The target is a bacterial SnoaL-like domain-containing protein.

Target sequence: MMTIPEPIRRFVEATNAGDTDAFLDTFADDAFLSDWGRDFHGRGQIARWNQSDNIGVKSNLRIVRIAAAEGTYRVRIAVKGKGFNGEGDMTFTLDGDRIASLVIA

Starting nanobody, numbered sequentially along its chain: QLQLVESGGGLVQAGGSLRLSCTASGSVIFWGWFRQGPGKEREFVASIRVASGITYYVDSVKGRFTISRDNAKNTLYLQMNSLKSEDTAVYYCAAKVLYRDSYESHWGKGTRVTVSS

Computed backbone of the complex, before any changes:
């Protein structure tokens, strides 16, 4: 069984708590987020995504499974909320204790 | 249950063209094409918002690939021109649909594209 990396666990916990400051703190300052070609560079743009697609639509996340290869983590996430509902894949890369990139598919 | 059916994949010479299609059984608000090459992670290729027609592309395909849709036929297309060996992948149709006041993503089974040099 794979141990969940701390930044990914904090990402899920902050989302579920509706804690925007904690959510943004999980990302590196220059982190990248991509959602179906909508690209968000840095915490400021990621904050806009968080409002439109995540905490702002009251998403609740549950990790279904996680797979890792050389610093890349593909996470199957079950989502409920006012936005997306269902399961999807989130692929994370990390920079130390922070998320460097998140690609949503 | 929404069903997505891809077609149009095949073997093609470098520099050639293919057109992929995907038909959905229900209402779609946002279409996407993704691909997964041998030994690689699935990557975004292109997307189109149904109502506005606004499109997005990954940089590596800009100018070569064109995403489009036919709303009357509930069909998504990807015109792939100037194909390169690096474009070899299984191509997946994806759709975001409205379900119970929320959006859901649905995926096709994929169609294989092989670009030979």
């Amino acid at each position: 069984m794979m141990t969940i990396p701390e930044p990914i666990r904090r990402f899920v916990e902050a989302t579920n708590a509706g804690d925007t400051d904690a959510f943004l703190d999980t990302f590196a300052d220059d982190a990248f987020l991509s959602d179906w070609g909508r690209d968000f560079h840095g915490r400021g743009q990621i904050a806009r995504w968080n409002q439109s697609d995540n905490i702002g639509v009251k998403s609740n996340l549950r990790i279904v499974r996680i797979a890792a290869a050389e610093g890349t983590y593909r996470v199957r996430i079950a989502v409920k909320g006012k936005g997306f509902n269902g399961e999807g894949d989130m692929t994370f890369t990390l920079d130390g204790d922070r998320i460097a990139s998140l690609v949503i598919a | 249950q929404l069903q997505l059916v891809e077609s149009g994949g095949g073997l093609v010479q470098a520099g050639g063209s293919l057109r992929l299609s995907c038909t959905a059984s229900g209402s779609v608000i946002f279409w996407g094409w993704f691909r997964q090459g041998p030994g690689k992670e699935r990557e975004f290729v292109a997307s189109i918002r149904v109502a506005s027609g606004i499109t997005y592309y990954v940089d590596s395909v800009k100018g070569r690939f064109t995403i489009s849709r036919d709303n009357a036929k509930n069909t998504l297309y990807l015109q792939m021109n100037s194909l390169k060996s690096e474009d070899t992948a299984v191509y997946y149709c994806a759709a975001k649909v409205l379900y119970r006041d929320s959006y859901e993503s649905h995926w096709g089974k994929g169609t294989r594209v092989t670009v030979s040099s």

All structures and outcomes here are computed predictions, and none has been checked by experiment.

## Y103S

Problem: Binder Tyr103, in the CDR3 loop, rests against target Phe84 and forms backbone hydrogen bonds with Gly83 and Asn85. Would Y103S tighten or loosen the predicted grip?

Solution: Loosen it. The variant cannot be placed reliably on the target. Serine could make the same backbone bonds, so the likely cost is losing the ring against Phe84.

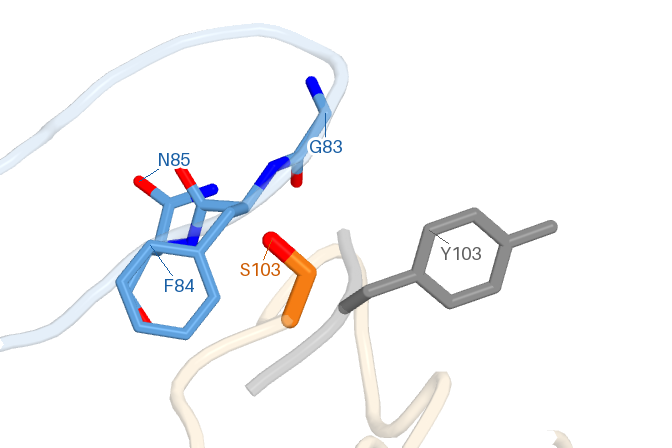
Y103S laid onto the earlier pose near target Gly83, Phe84 and Asn85, with the old side chain gray, the new one orange and target residues blue. In every panel, a dashed line is a polar contact in that particular model; the text follows the consensus of the predictions, so the two can differ.

## S102H

Problem: Binder Ser102, in CDR3, hydrogen-bonds to the backbone of target Gly81 and Gly83, and to Asn85, which it also lies against. Does S102H improve predicted binding?

Solution: Yes, greatly, and it enters the working design. His102 gives up those hydrogen bonds but stays against Asn85. Its ring may fit this target loop better, though the contacts alone do not explain the gain.

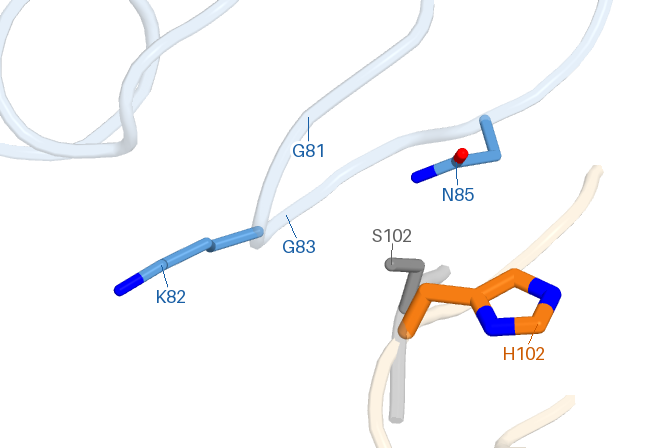
S102H beside target Gly81, Lys82, Gly83 and Asn85.

## S105A

Problem: Binder Ser105, late in CDR3, touches target Phe84. What is the effect of S105A on modelled binding?

Solution: Positive. Alanine keeps the contact, and its methyl group probably suits the nonpolar ring better than a hydroxyl does. The mutation is carried forward alongside S102H.

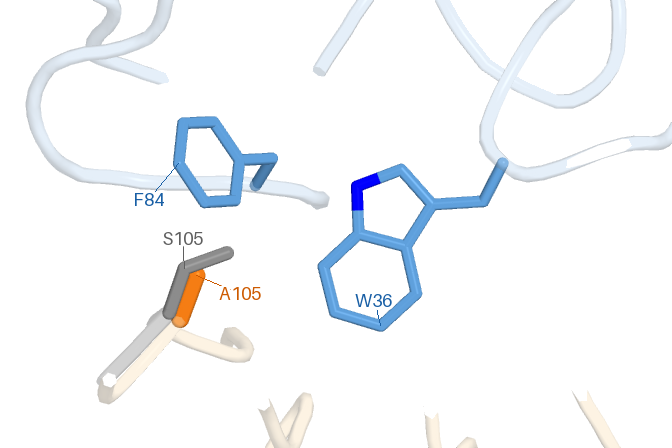
S105A with target Trp36 and Phe84.

## H102Q

Problem: Binder His102 lies against target Asn85. Does H102Q give better predicted affinity than the working design has?

Solution: No, far poorer. Glutamine still reaches Asn85, but elsewhere binder Phe30 loses contact with target Arg38. A flexible amide may seat the loop less well than a flat ring, shifting the binder. His102 stays.

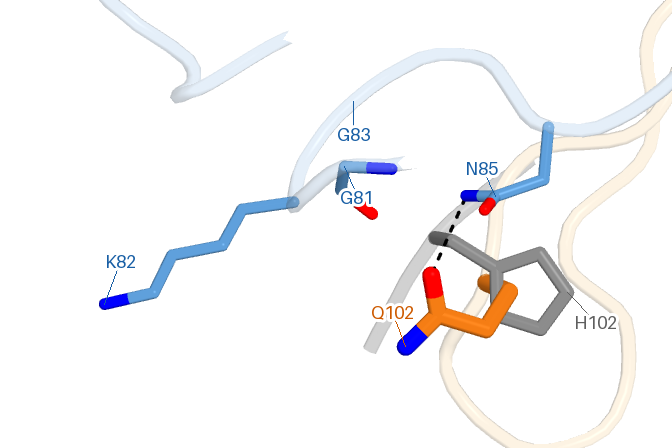
H102Q beside target Gly81, Lys82, Gly83 and Asn85.

## A105Y

Problem: Binder Ala105 sits against target Phe84. Label A105Y as a gain, a loss or neutral for computed binding.

Solution: A large loss. No dependable bound arrangement emerges. Serine and alanine both fit here, which suggests that the space beside Phe84 is too tight for tyrosine. Alanine is retained.

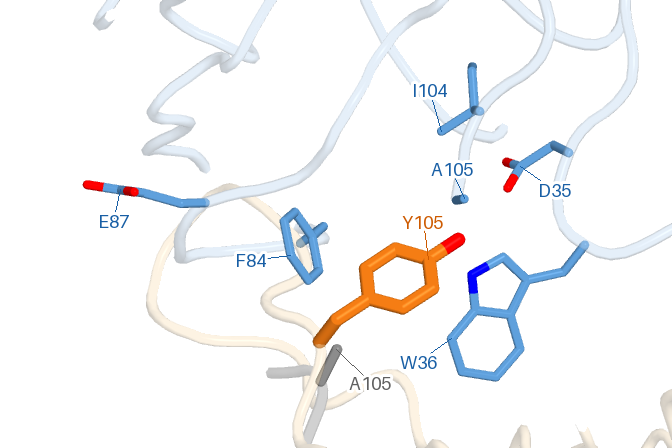
A105Y laid onto the earlier pose, with target residues including Trp36, Phe84 and Ile104.

## Y103L

Problem: Binder Tyr103 now contacts target Gly83 and Phe84, with backbone hydrogen bonds to Gly83 and Asn85. Is Y103L expected to weaken or strengthen the grip?

Solution: Weaken it. Leucine preserves the backbone bonds and the Phe84 contact but no longer nestles against Gly83. With serine also falling short, tyrosine's broad ring seems to cover this loop best, and it stays.

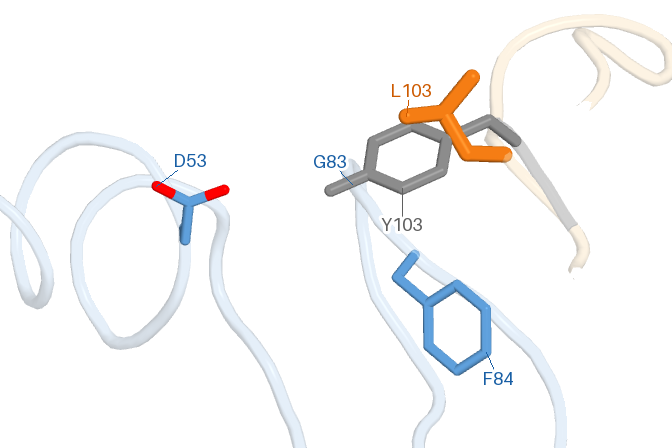
Y103L with target Asp53, Gly83 and Phe84.

## E104H

Problem: Binder Glu104, in CDR3, leans on target Asn85. Would E104H tighten or loosen the modelled grip?

Solution: Loosen it, by a wide margin. The binder's position becomes uncertain, so no new contacts can be assigned. Glutamate's charge or flexibility may help shape the stretch that meets Asn85, and it is kept.

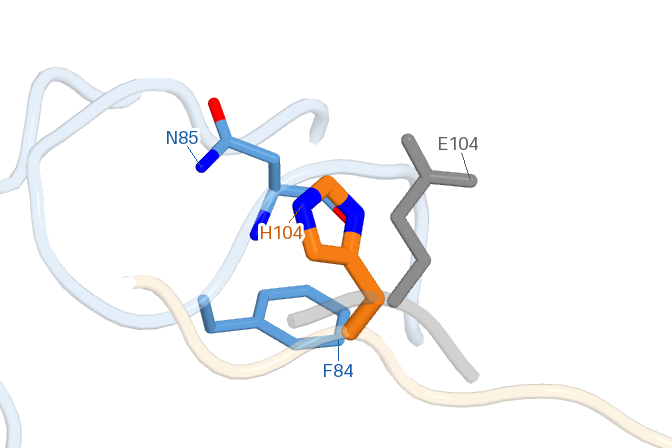
E104H near target Phe84 and Asn85.

## R49S

Problem: Binder Arg49, in CDR2, lies close to another positive charge, target Arg38. Does R49S represent an improvement in predicted binding?

Solution: No, a large regression, with no trustworthy model of the complex. Removing a like charge might be expected to help, so the contacts do not explain this. Arg49, which stays, may support the binder's own loops.

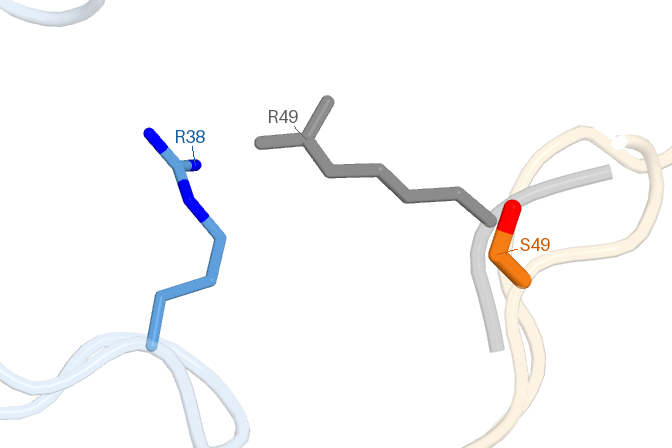
R49S near target Arg38.

## D101W

Problem: Binder Asp101, in CDR3, only grazes target Lys82. How does D101W affect computed binding?

Solution: Neutral. Tryptophan likewise makes little contact with Lys82. The position probably faces mostly solvent, where size and charge matter little. The working design keeps Asp101.

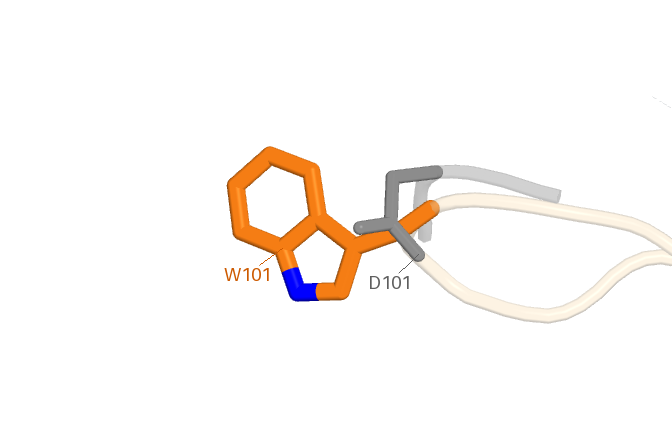
D101W, with no target residue close enough to be drawn.

## H102I

Problem: Binder His102 rests on Asn85 in the target's loop. Is H102I predicted to give better affinity than the working design?

Solution: No, much poorer, and the variant has no clear placement on the target. Branched, nonpolar isoleucine may fit badly beside a polar loop. Histidine stays, and its lead over serine, glutamine and isoleucine suggests a preference for a flat, polar ring.

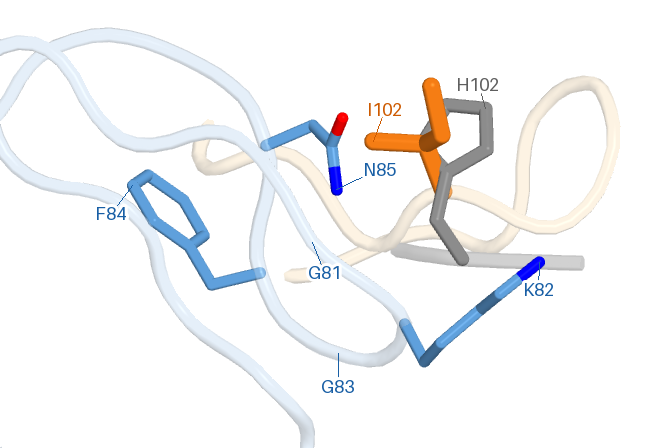
H102I laid onto the earlier pose beside target Gly81 through Asn85.

## K96R

Problem: Binder Lys96, near the start of CDR3, forms a salt bridge with target Asp35 and lies against Trp36. Is K96R a gain, a loss or neutral for predicted binding?

Solution: A gain, and it joins the working design. Arginine keeps both interactions, although its charge comes near target Arg38. Its broad guanidinium group may engage the carboxylate and the indole ring well enough to outweigh any repulsion.

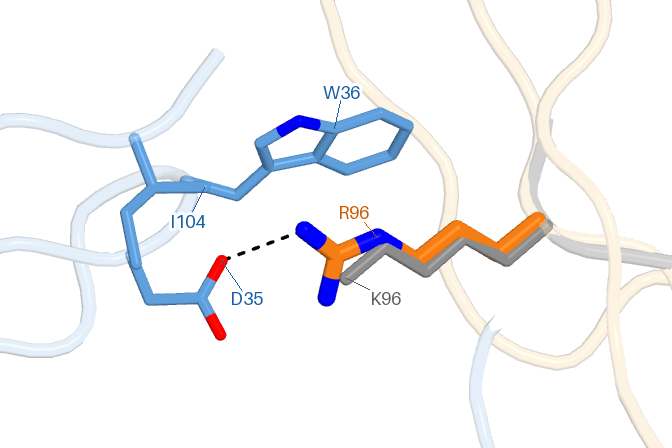
K96R with target Asp35, Trp36 and Ile104.

## W31M

Problem: Binder Trp31, at the end of CDR1, has only marginal contact with target Trp36. Does W31M weaken or strengthen the computed grip?

Solution: It weakens it. Methionine's contact is similarly faint, so the interface offers no clear explanation. The bulky tryptophan may brace neighbouring binder loops, and it remains.

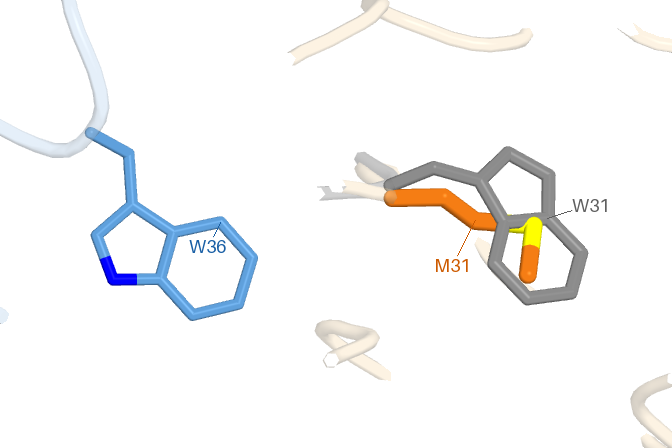
W31M near target Trp36.

## Y56E

Problem: Binder Tyr56, on the strand leaving CDR2, covers target Gly37 and Arg38. Would Y56E tighten or loosen the predicted hold?

Solution: Loosen it considerably. Glutamate touches Gly37 but loses Arg38, forming no salt bridge despite the opposite charges. Binder Tyr103 gains a hydrogen bond to target Asp53, and binder Ala105 now meets target Trp36, yet these do not compensate. Aromatic surface apparently matters more here than charge, so Tyr56 stays.

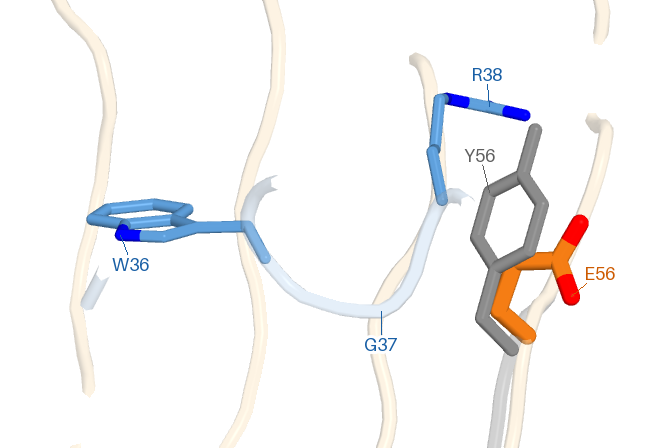
Y56E with target Trp36, Gly37 and Arg38.

## R96E

Problem: Binder Arg96 pairs with target Asp35, touches Trp36 and sits near Arg38. Does R96E improve modelled binding?

Solution: No, it is a severe regression that leaves the binding mode unresolved. Glutamate would replace the salt bridge with a negative charge facing Asp35. That partner likely matters more than Arg38, and binder Arg96 is retained.

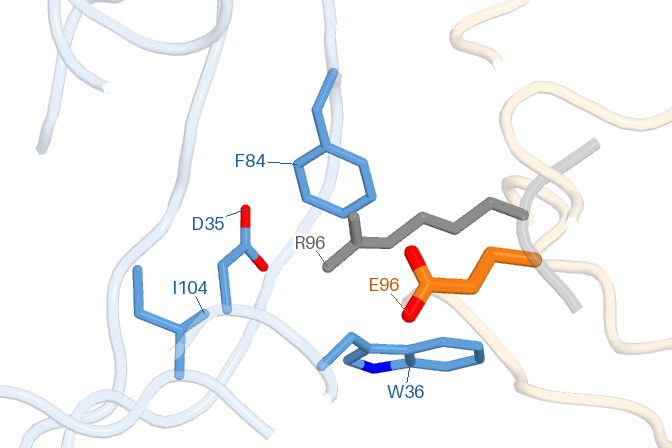
R96E with target Asp35, Trp36, Phe84 and Ile104.

## S47K

Problem: Binder Ser47, on the strand entering CDR2, hydrogen-bonds to the backbone of target Trp36. What is the predicted effect of S47K on binding?

Solution: Negative, and strongly so. No convincing complex is obtained. Lysine probably overfills a close-fitting site while removing the hydroxyl that bonds to the target. Serine stays.

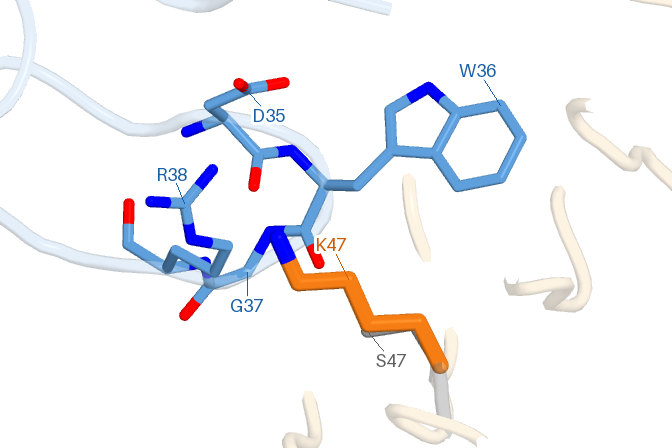
S47K laid onto the earlier pose beside target Asp35 through Arg38.

## G32Y

Problem: Binder Gly32, just after CDR1, scarcely reaches target Trp36. Does G32Y give better computed affinity than the working design?

Solution: No, far poorer, and where the variant would sit is unclear. Glycine's lack of a side chain may leave room for Trp36 that tyrosine would take away. The mutation is not kept.

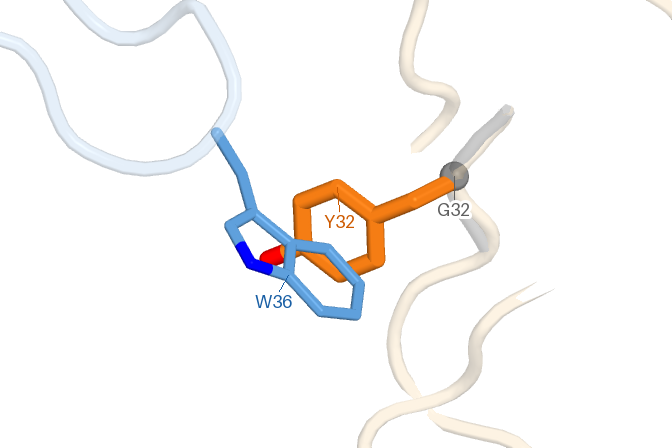
G32Y laid onto the earlier pose near target Trp36.

## What the target wants from a binder

The best design combines S102H, S105A and K96R. It is predicted to bind far better than the starting nanobody, and its interface is modelled with confidence.

Final sequence: QLQLVESGGGLVQAGGSLRLSCTASGSVIFWGWFRQGPGKEREFVASIRVASGITYYVDSVKGRFTISRDNAKNTLYLQMNSLKSEDTAVYYCAARVLYRDHYEAHWGKGTRVTVSS

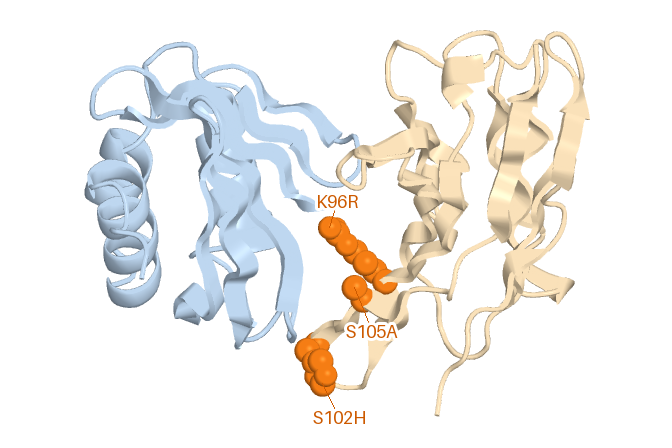
The final complex, with the target pale blue, the binder pale orange and the side chains changed by K96R, S102H and S105A as orange spheres.

The predictions favor a largely nonpolar cradle around target Trp36, formed by binder Phe30, Phe34, Phe44 and Ala94. Binder Phe34 and Trp107 also meet target Ala105, and binder Glu41 forms a salt bridge with target Arg74. No variant tests these binder positions, so their roles rest on the modelled structure alone.

Along target Asp35 to Arg38, the favored binder has a positive charge at 96, preferably arginine, a small hydrogen-bonding serine at 47 and an aromatic ring at 56. Along target Gly83 to Asn85, it pairs backbone with backbone and presents histidine at 102, tyrosine at 103, glutamate at 104 and a small nonpolar alanine at 105.

The predictions disfavor bulk at binder positions 32, 47 and 105, and glutamate at 56 or 96. They also favor keeping binder Trp31 and Arg49, a reminder that a faint or seemingly unfavorable contact does not make a residue dispensable.